A minibinder against a Pelagibacterium response regulator

The binder covered a surface of loops and short helical stretches on a Pelagibacterium response regulator, where aromatic rings and prolines lay among arginines. The 68-residue starting design met it mainly through its second and third helices. All structures and binding effects were computed rather than measured, and may be mistaken.

Target sequence, possibly a single domain: MPRQYEDPTRECILVAEDEYLIALGLRQAVLDHGARPIGPFAQVDEALAVLDGRQRVDGAILDINIAGRPVFPVARRLEELGVTFVFATGYDHWTIPRGHAGVERFEKPIDPHAVVSGLLAQLRACAPRGAERERPA

Starting binder: SELRRILRRLRRAAKAGNVRQARELLQQIIRLIEESGEDDDEESIRLLDQAFRYYFQAEARERRRRQQ

Folding the sequences together gives this model.
Amino acid sequence: MPRQYEDPTRECILVAEDEYLIALGLRQAVLDHGARPIGPFAQVDEALAVLDGRQRVDGAILDINIAGRPVFPVARRLEELGVTFVFATGYDHWTIPRGHAGVERFEKPIDPHAVVSGLLAQLRACAPRGAERERPA
Amino acid sequence: SELRRILRRLRRAAKAGNVRQARELLQQIIRLIEESGEDDDEESIRLLDQAFRYYFQAEARERRRRQQ
């Protein structure tokens, strides 16, 4: 069976956010952009469990404070896995360790569509060689 | 160590709900870890994660106070 029925090459986007309405907005924006949301997760350990399992994760959207814990264990895990991610947060840039200084940050109050569009643009520009869809100049 | 002394002060600031002091102490911890080049050291990572948790506790206390 061709994979077009189950997996039409849609990106799987992990969302770590503990504020309910923000999480719902991000989830809906992921769906609206034709991608598949994983989560949202309101606990760091939930996101880590997914990353340690077999679920495909192509990109991620992270708040810095997840229910009173810093998200940076998740960010480090994503970097180990080579997964692109962005921060969507109300925290200033100084809270971001310098090892993540190159990660794009979207400041709250966020526009969920801008966050998802920004992440997907990065994924599509840097996608591994999987298809003939990307042609450098 | 200097980092652990600052962390204890941050814990006390968090218990007192002193967000401004907690922020300043967290910033000191970040600066010291980066200046030492120990960003990827396992102990430094654990210490920084704990420092953020204390800072978030301070903010949560302040947020609850404002919602009263």
């Amino acid at each position: 069976m061709p994979r077009q029925y189950e997996d039409p090459t849609r990106e799987c986007i992990l969302v770590a956010e503990d504020e309910y309405l923000i999480a719902l907005g991000l989830r809906q924006a992921v769906l609206d952009h034709g991608a598949r949301p994983i989560g949202p997760f309101a606990q760091v350990d939930e996101a880590l469990a997914v990353l340690d399992g077999r679920q495909r994760v192509d990109g991620a959207i992270l708040d810095i404070n997840i229910a009173g814990r810093p998200v940076f264990p998740v960010a480090r895990r994503l970097e180990e896995l080579g997964v692109t991610f962005v921060f969507a947060t109300g925290y200033d840039h100084w809270t971001i360790p310098r090892g993540h200084a190159g990660v794009e940050r979207f400041e709250k109050p966020i526009d969920p569509h801008a966050v998802v569009s920004g992440l997907l643009a990065q994924l599509r520009a840097c996608a591994p060689r999987g298809a003939e869809r990307e042609r450098p100049a | 160590s200097e980092l652990r002394r600052i962390l204890r002060r941050l814990r006390r600031a968090a218990k007192a709900g002193n967000v401004r002091q907690a922020r300043e102490l967290l910033q000191q911890i970040i600066r010291l870890i980066e200046e030492s080049g120990e960003d990827d050291d396992e102990e430094s990572i654990r210490l920084l994660d704990q420092a953020f948790r204390y800072y978030f506790q301070a903010e949560a206390r302040e947020r609850r106070r404002r919602q009263q």

Each step made substitutions in the best binder so far, termed the template, and was compared with it.

Step 1. Glutamine 27 was changed to methionine, aspartate 39 to glutamate and tyrosine 55 to leucine. They had touched target Trp94, Arg98, and both Tyr91 and Trp94, respectively. The variant scored below the template. Met27 kept its contact and Glu39 retained a salt bridge to Arg98, but Leu55 had no steady partner, a plausible though unisolated cause.

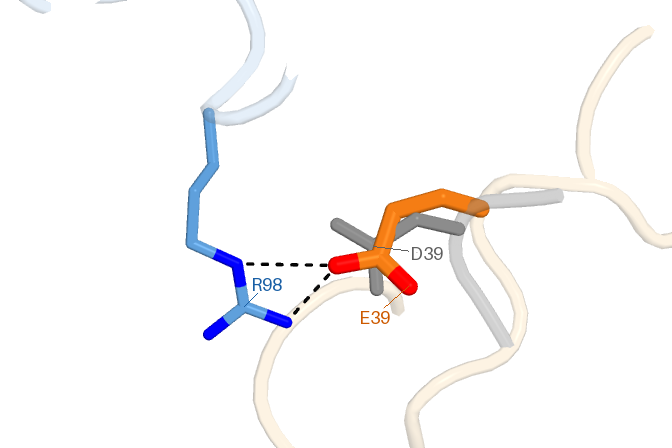
Aspartate 39 to glutamate beside target Arg98, with the old side chain gray, the new one orange and target residues blue, as in all close-ups. The close-ups each come from a single predicted structure, whose polar contacts are dashed; some don't hold up in repeat predictions, and the text doesn't count them.

Step 2. Isoleucine 30, which lay against target Trp94 from helix 2, was changed to methionine. The calculation favored this substitution, and it entered the template. Met30 touched Thr95 as well as Trp94, probably because its longer, unbranched side chain reached farther across the surface.

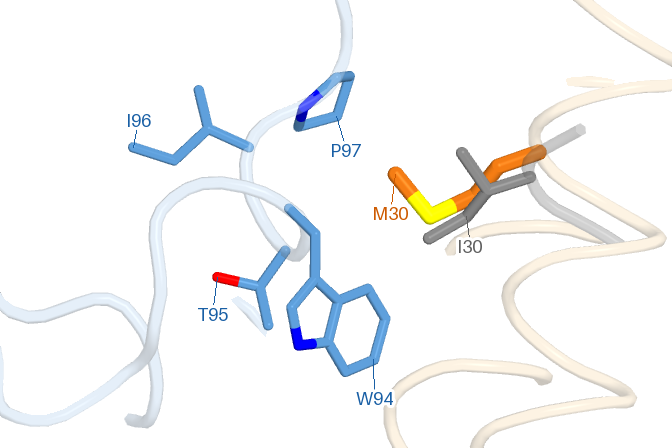
Isoleucine 30 to methionine, with target Trp94, Thr95, Ile96 and Pro97.

Step 3. Tyrosine 55 to leucine was tested alone, replacing a helix 3 ring that contacted target Tyr91 and Trp94. Predicted binding was reduced. Leu55 only grazed Trp94, and a salt bridge between binder Asp49 and target Arg69 was lost. Leucine appeared too short to span the two target rings.

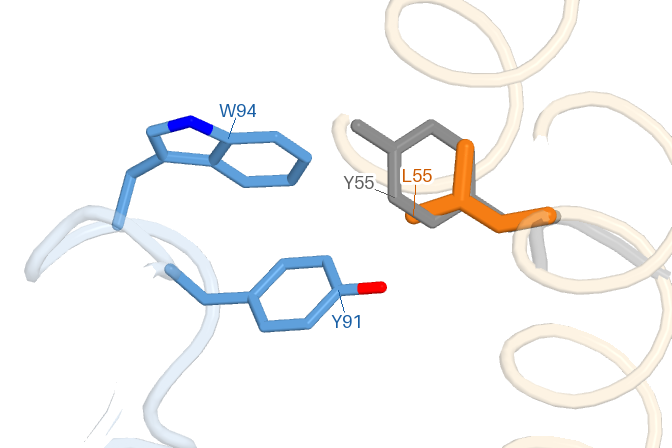
Tyrosine 55 to leucine, with target Tyr91 and Trp94.

Step 4. Phenylalanine 52, resting on target Pro70, Phe72 and Thr95 from helix 3, was changed to leucine. This was computed to be unfavorable. Leu52 kept Pro70 and Phe72 but lost Thr95, suggesting that a flat ring fitted better. Binder Leu48 gained contact with target Pro97, while the bridge from binder Asp49 to Arg69 disappeared.

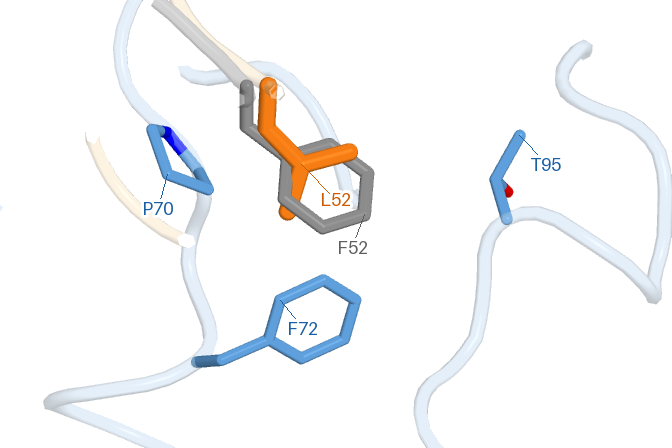
Phenylalanine 52 to leucine, with target Pro70, Phe72 and Thr95.

Step 5. Glutamate 34 was changed to aspartate, phenylalanine 52 to histidine and arginine 53 to glutamine. Glu34 had hydrogen-bonded with target Arg98, Phe52 had covered Pro70, Phe72 and Thr95, and Arg53 had lain against the similarly charged Arg69. The variant scored above the template and replaced it. Asp34 formed a salt bridge with Arg98, and Gln53 rested on Pro70. His52 touched Pro70, Phe72 and Pro97 and hydrogen-bonded to the Thr95 backbone. Binder Leu48 reached target Pro97, and binder Asp49 switched its bridge from Arg69 to Arg76 and met Pro73, while binder Asp39 and Asp40 lost their bridges to Arg98 and Arg76. Relief of charge repulsion and a ring able to hydrogen-bond may both have helped, but no substitution could be credited individually.

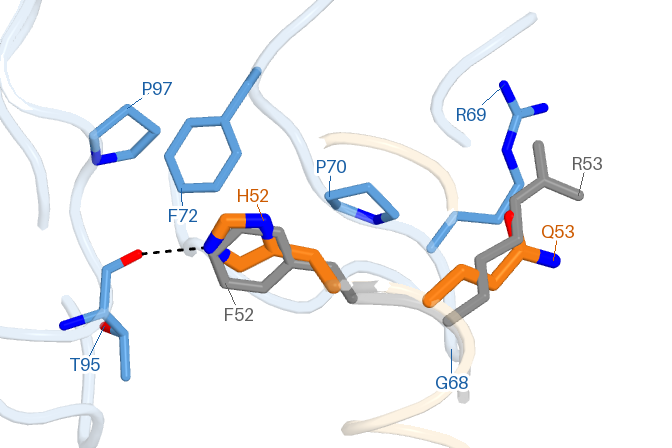
Phenylalanine 52 to histidine and arginine 53 to glutamine, with target Gly68, Arg69, Pro70, Phe72, Thr95 and Pro97.

Step 6. Phenylalanine 56 was changed to threonine. Its ring had sat among target Ile64, Asn65, Gly68, Arg69, Pro70 and Tyr91. The calculation strongly disfavored the change, and no reliable bound arrangement emerged. A small, polar side chain presumably left this pocket unfilled.

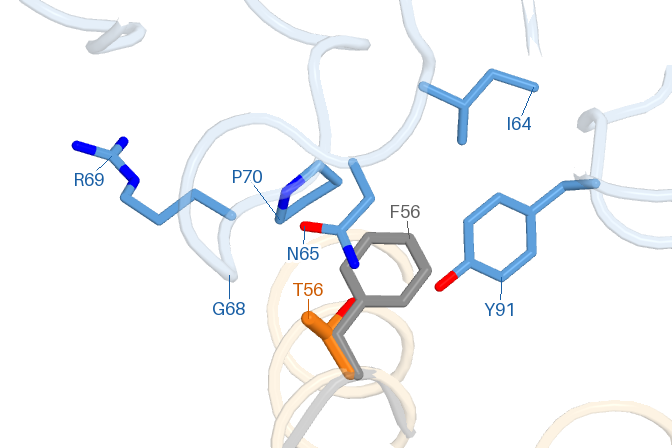
Phenylalanine 56 to threonine, laid onto the template's pose, with target Ile64, Asn65, Gly68, Arg69, Pro70 and Tyr91.

Step 7. Glutamine 27, a helix 2 neighbor of target Trp94, was changed to lysine. Predicted binding was essentially unchanged, so the template stood. Lys27 also lay against Trp94, suggesting that the aliphatic stem mattered more than the polar tip.

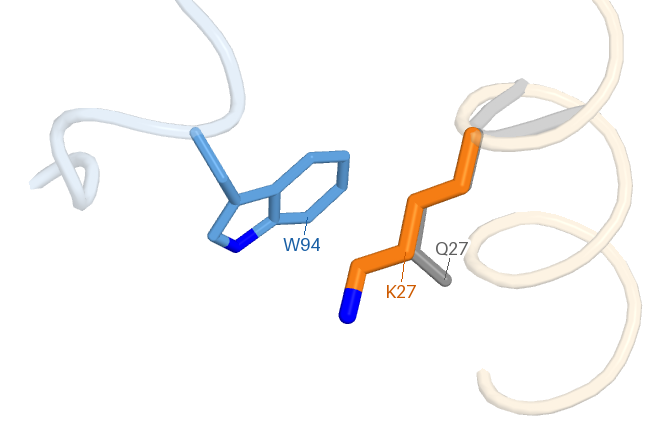
Glutamine 27 to lysine, with target Trp94.

Step 8. Arginine 9 was changed to glutamine, glutamine 27 to lysine and tyrosine 55 to leucine. Arg9, in helix 1, had no steady target contact, whereas Gln27 touched target Trp94 and Tyr55 touched Tyr91 and Trp94. The variant scored about level with the template. Gln9 remained free, Lys27 kept Trp94, and Leu55 merely brushed Tyr91. The contacts did not explain why losing the ring was tolerated here.

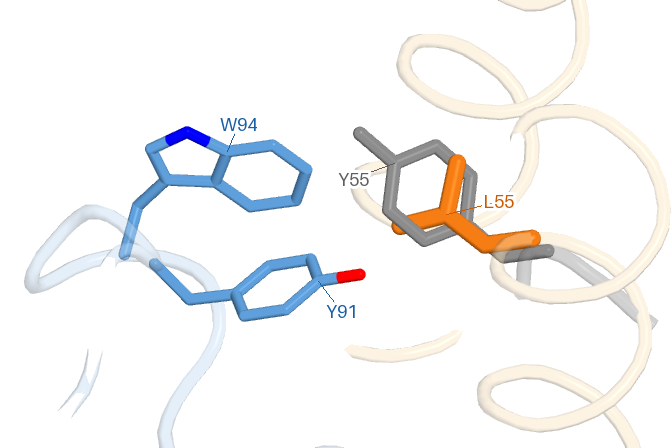
Tyrosine 55 to leucine, with target Tyr91 and Trp94.

Step 9. Glutamine 27 and aspartate 34 were each changed to proline, and phenylalanine 56 to methionine. They had engaged target Trp94, Arg98 and the pocket beside Tyr91, respectively. Predicted binding was greatly reduced, and the binder could not be placed with confidence. Prolines may have disrupted helix 2, and methionine lacked the ring that had filled the pocket.

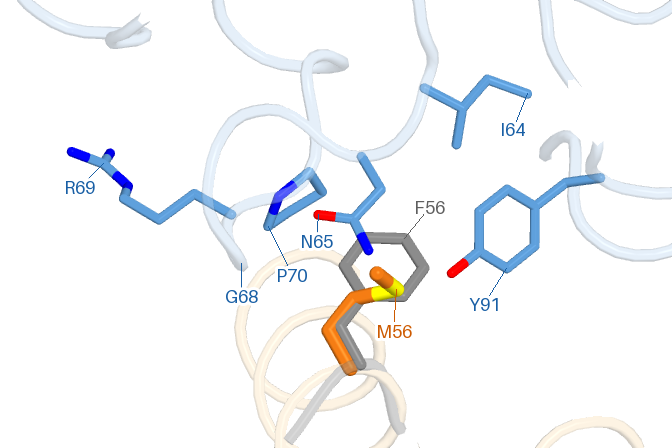
Phenylalanine 56 to methionine, laid onto the template's pose, with target Ile64, Asn65, Gly68, Arg69, Pro70 and Tyr91.

Step 10. Arginine 23 and glutamine 27 were each changed to lysine, and tyrosine 55 to leucine. All had touched target Trp94, and Tyr55 also Tyr91. The calculation had no clear preference. Both lysines stayed on Trp94, while Leu55 lacked a steady contact. As in step 8, Lys27 accompanied a tolerated Leu55, but the contacts showed no means of compensation.

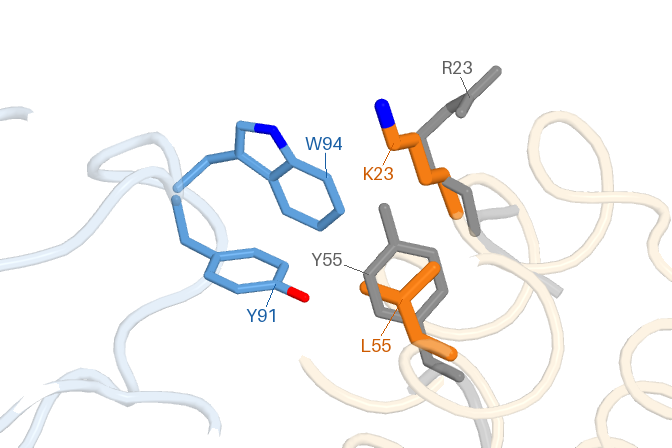
Tyrosine 55 to leucine and arginine 23 to lysine, with target Tyr91 and Trp94.

Step 11. Glutamine 27 was changed to lysine, glutamine 53 to methionine and phenylalanine 56 to tryptophan. Their partners had been target Trp94, Pro70 and the pocket beside Tyr91, respectively. The variant scored far below the template and had no dependable pose. Since Lys27 alone had been neutral, the larger ring may have overfilled the pocket, though Met53 could have contributed.

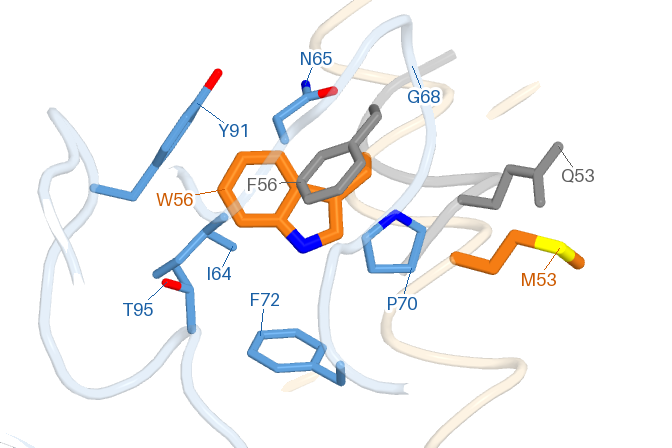
Phenylalanine 56 to tryptophan and glutamine 53 to methionine, with target Ile64, Asn65, Gly68, Pro70, Phe72, Tyr91 and Thr95.

Step 12. Arginine 20, in helix 2 and without a steady target partner, was changed to glutamate. The substitution was computed to be roughly neutral. Glu20 was equally unengaged, which probably explained why reversing the charge mattered little.

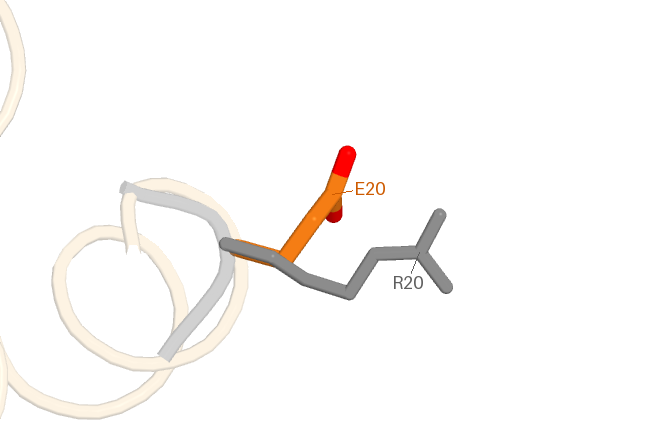
Arginine 20 to glutamate, with no target residue near enough to draw.

Step 13. Arginine 23, which leaned on target Trp94, was changed to lysine. Predicted binding remained about the same. Lys23 preserved the contact, so either long, basic side chain seemed to suit the tryptophan ring.

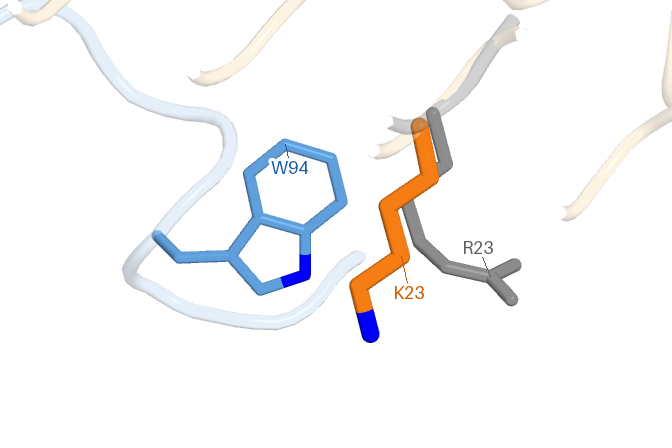
Arginine 23 to lysine, with target Trp94.

Step 14. Glutamine 27 was changed to lysine, aspartate 39 to glutamate and arginine 64 to alanine. Of these, only Gln27 had a steady partner in the template, target Trp94. The combination was neither favored nor disfavored by the calculation. Lys27 kept Trp94, Glu39 just reached target Arg98 from its loop, and Ala64 remained free, leaving the interface much as before.

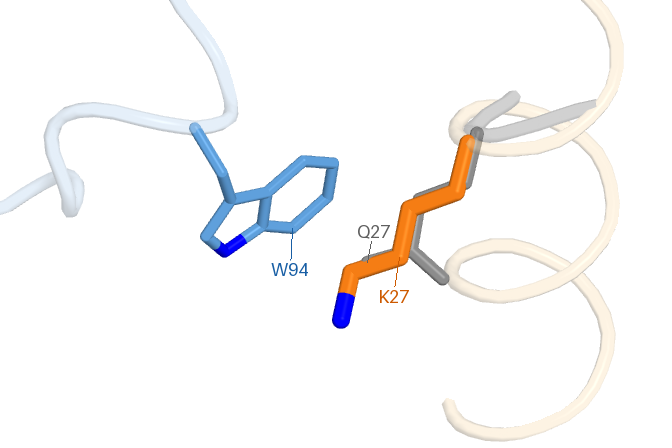
Glutamine 27 to lysine, with target Trp94.

Step 15. Methionine 30 was changed to arginine, aspartate 49 to asparagine and phenylalanine 56 to arginine. Met30 had covered target Trp94 and Thr95, Asp49 had touched Pro73 and paired with Arg76, and Phe56 had filled its pocket. The set was computed to be highly unfavorable, with no trustworthy complex. Removing an acid and replacing nonpolar contacts with positive charges probably suited this arginine-bearing surface poorly.

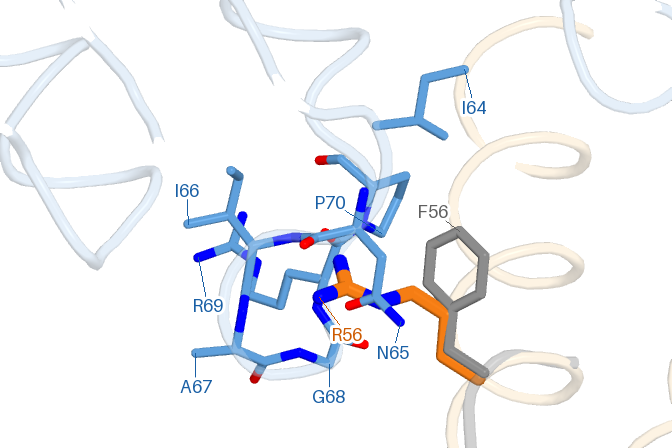
Phenylalanine 56 to arginine, laid onto the template's pose, with target Ile64, Asn65, Ile66, Ala67, Gly68, Arg69 and Pro70.

Step 16. Arginine 23 was changed to tyrosine, isoleucine 45 to aspartate and phenylalanine 56 to glycine. They had rested on target Trp94, Arg76 and the pocket beside Tyr91, respectively. Predicted binding fell sharply, and the binder's placement was uncertain. Glycine would have emptied the pocket and could have weakened helix 3, although its effect was not isolated.

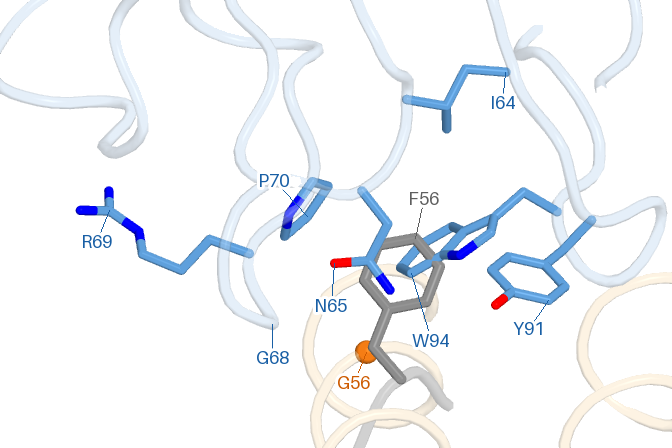
Phenylalanine 56 to glycine, with target Ile64, Asn65, Gly68, Arg69, Pro70, Tyr91 and Trp94.

Step 17. Tyrosine 55, still against target Tyr91 and Trp94, was changed to leucine alone, now in the template from step 5. The calculation disfavored it heavily. Leu55 held no steady contact and the binder shifted, separating its Arg23, Asp49 and His52 from target Trp94, Pro73 and Pro97, respectively. The tyrosine seemed to help fix the pose, although steps 8 and 10 showed that this depended on context.

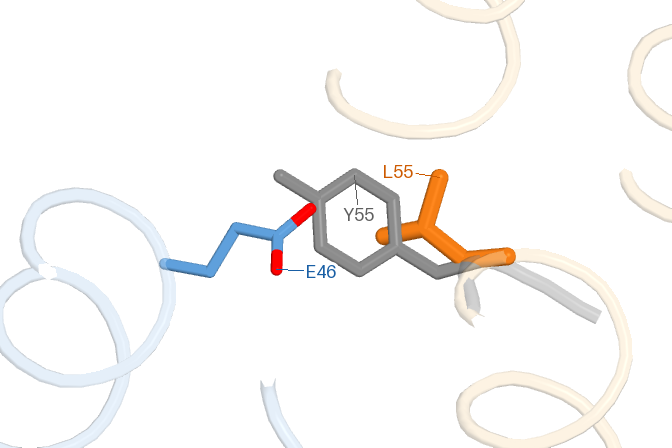
Tyrosine 55 to leucine, with the old binder laid onto the new pose and target Glu46 drawn.

Step 18. Leucine 48 was changed to tyrosine, glutamine 53 to arginine and phenylalanine 56 to leucine. They had contacted target Pro97, Pro70 and the pocket beside Tyr91, respectively. The variant scored far below the template, without a credible binding pose. Leucine may have underfilled the pocket, Arg53 may have restored repulsion with target Arg69, and Tyr48 added bulk; these effects could not be separated.

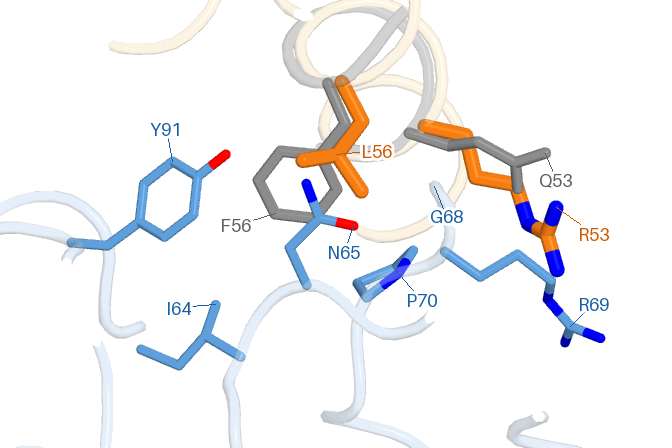
Phenylalanine 56 to leucine and glutamine 53 to arginine, laid onto the template's pose, with target Ile64, Asn65, Gly68, Arg69, Pro70 and Tyr91.

The best design was the template from step 5, carrying Met30, Asp34, His52 and Gln53. It scored far above the starting binder, and its interface was predicted with confidence.

Final binder: SELRRILRRLRRAAKAGNVRQARELLQQIMRLIDESGEDDDEESIRLLDQAHQYYFQAEARERRRRQQ

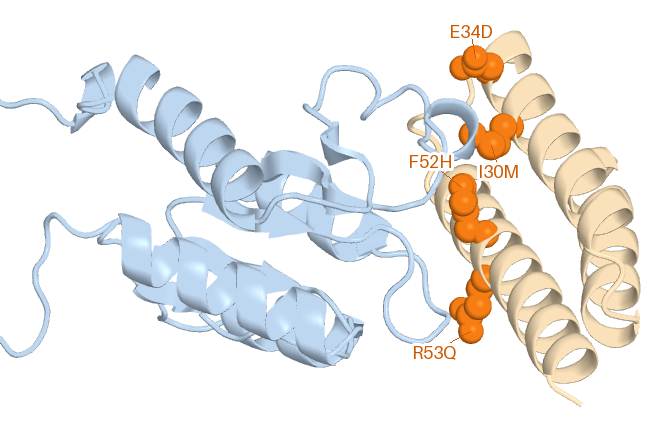
The final complex, with the target pale blue, the binder pale orange and side chains that differ from the start as orange spheres.

On this target, the predictions favored binder Phe56 in the pocket bounded by target Ile64, Pro70 and Tyr91; every variant that replaced it lost a reliable pose, although only threonine was tested alone. They also favored binder Tyr55 across target Tyr91 and Trp94, and the reach of binder Met30 over Trp94 and Thr95. Long, polar side chains served at binder positions 23 and 27, where lysine was tolerated. As a group, an acidic Asp34 facing target Arg98, a hydrogen-bonding His52 ring and a neutral Gln53 were preferred, with binder Asp49 pairing with target Arg76. The calculations argued against leucine in place of the rings at binder positions 52 and 55 and, less directly, against prolines in helix 2 or positive charge near target Arg69.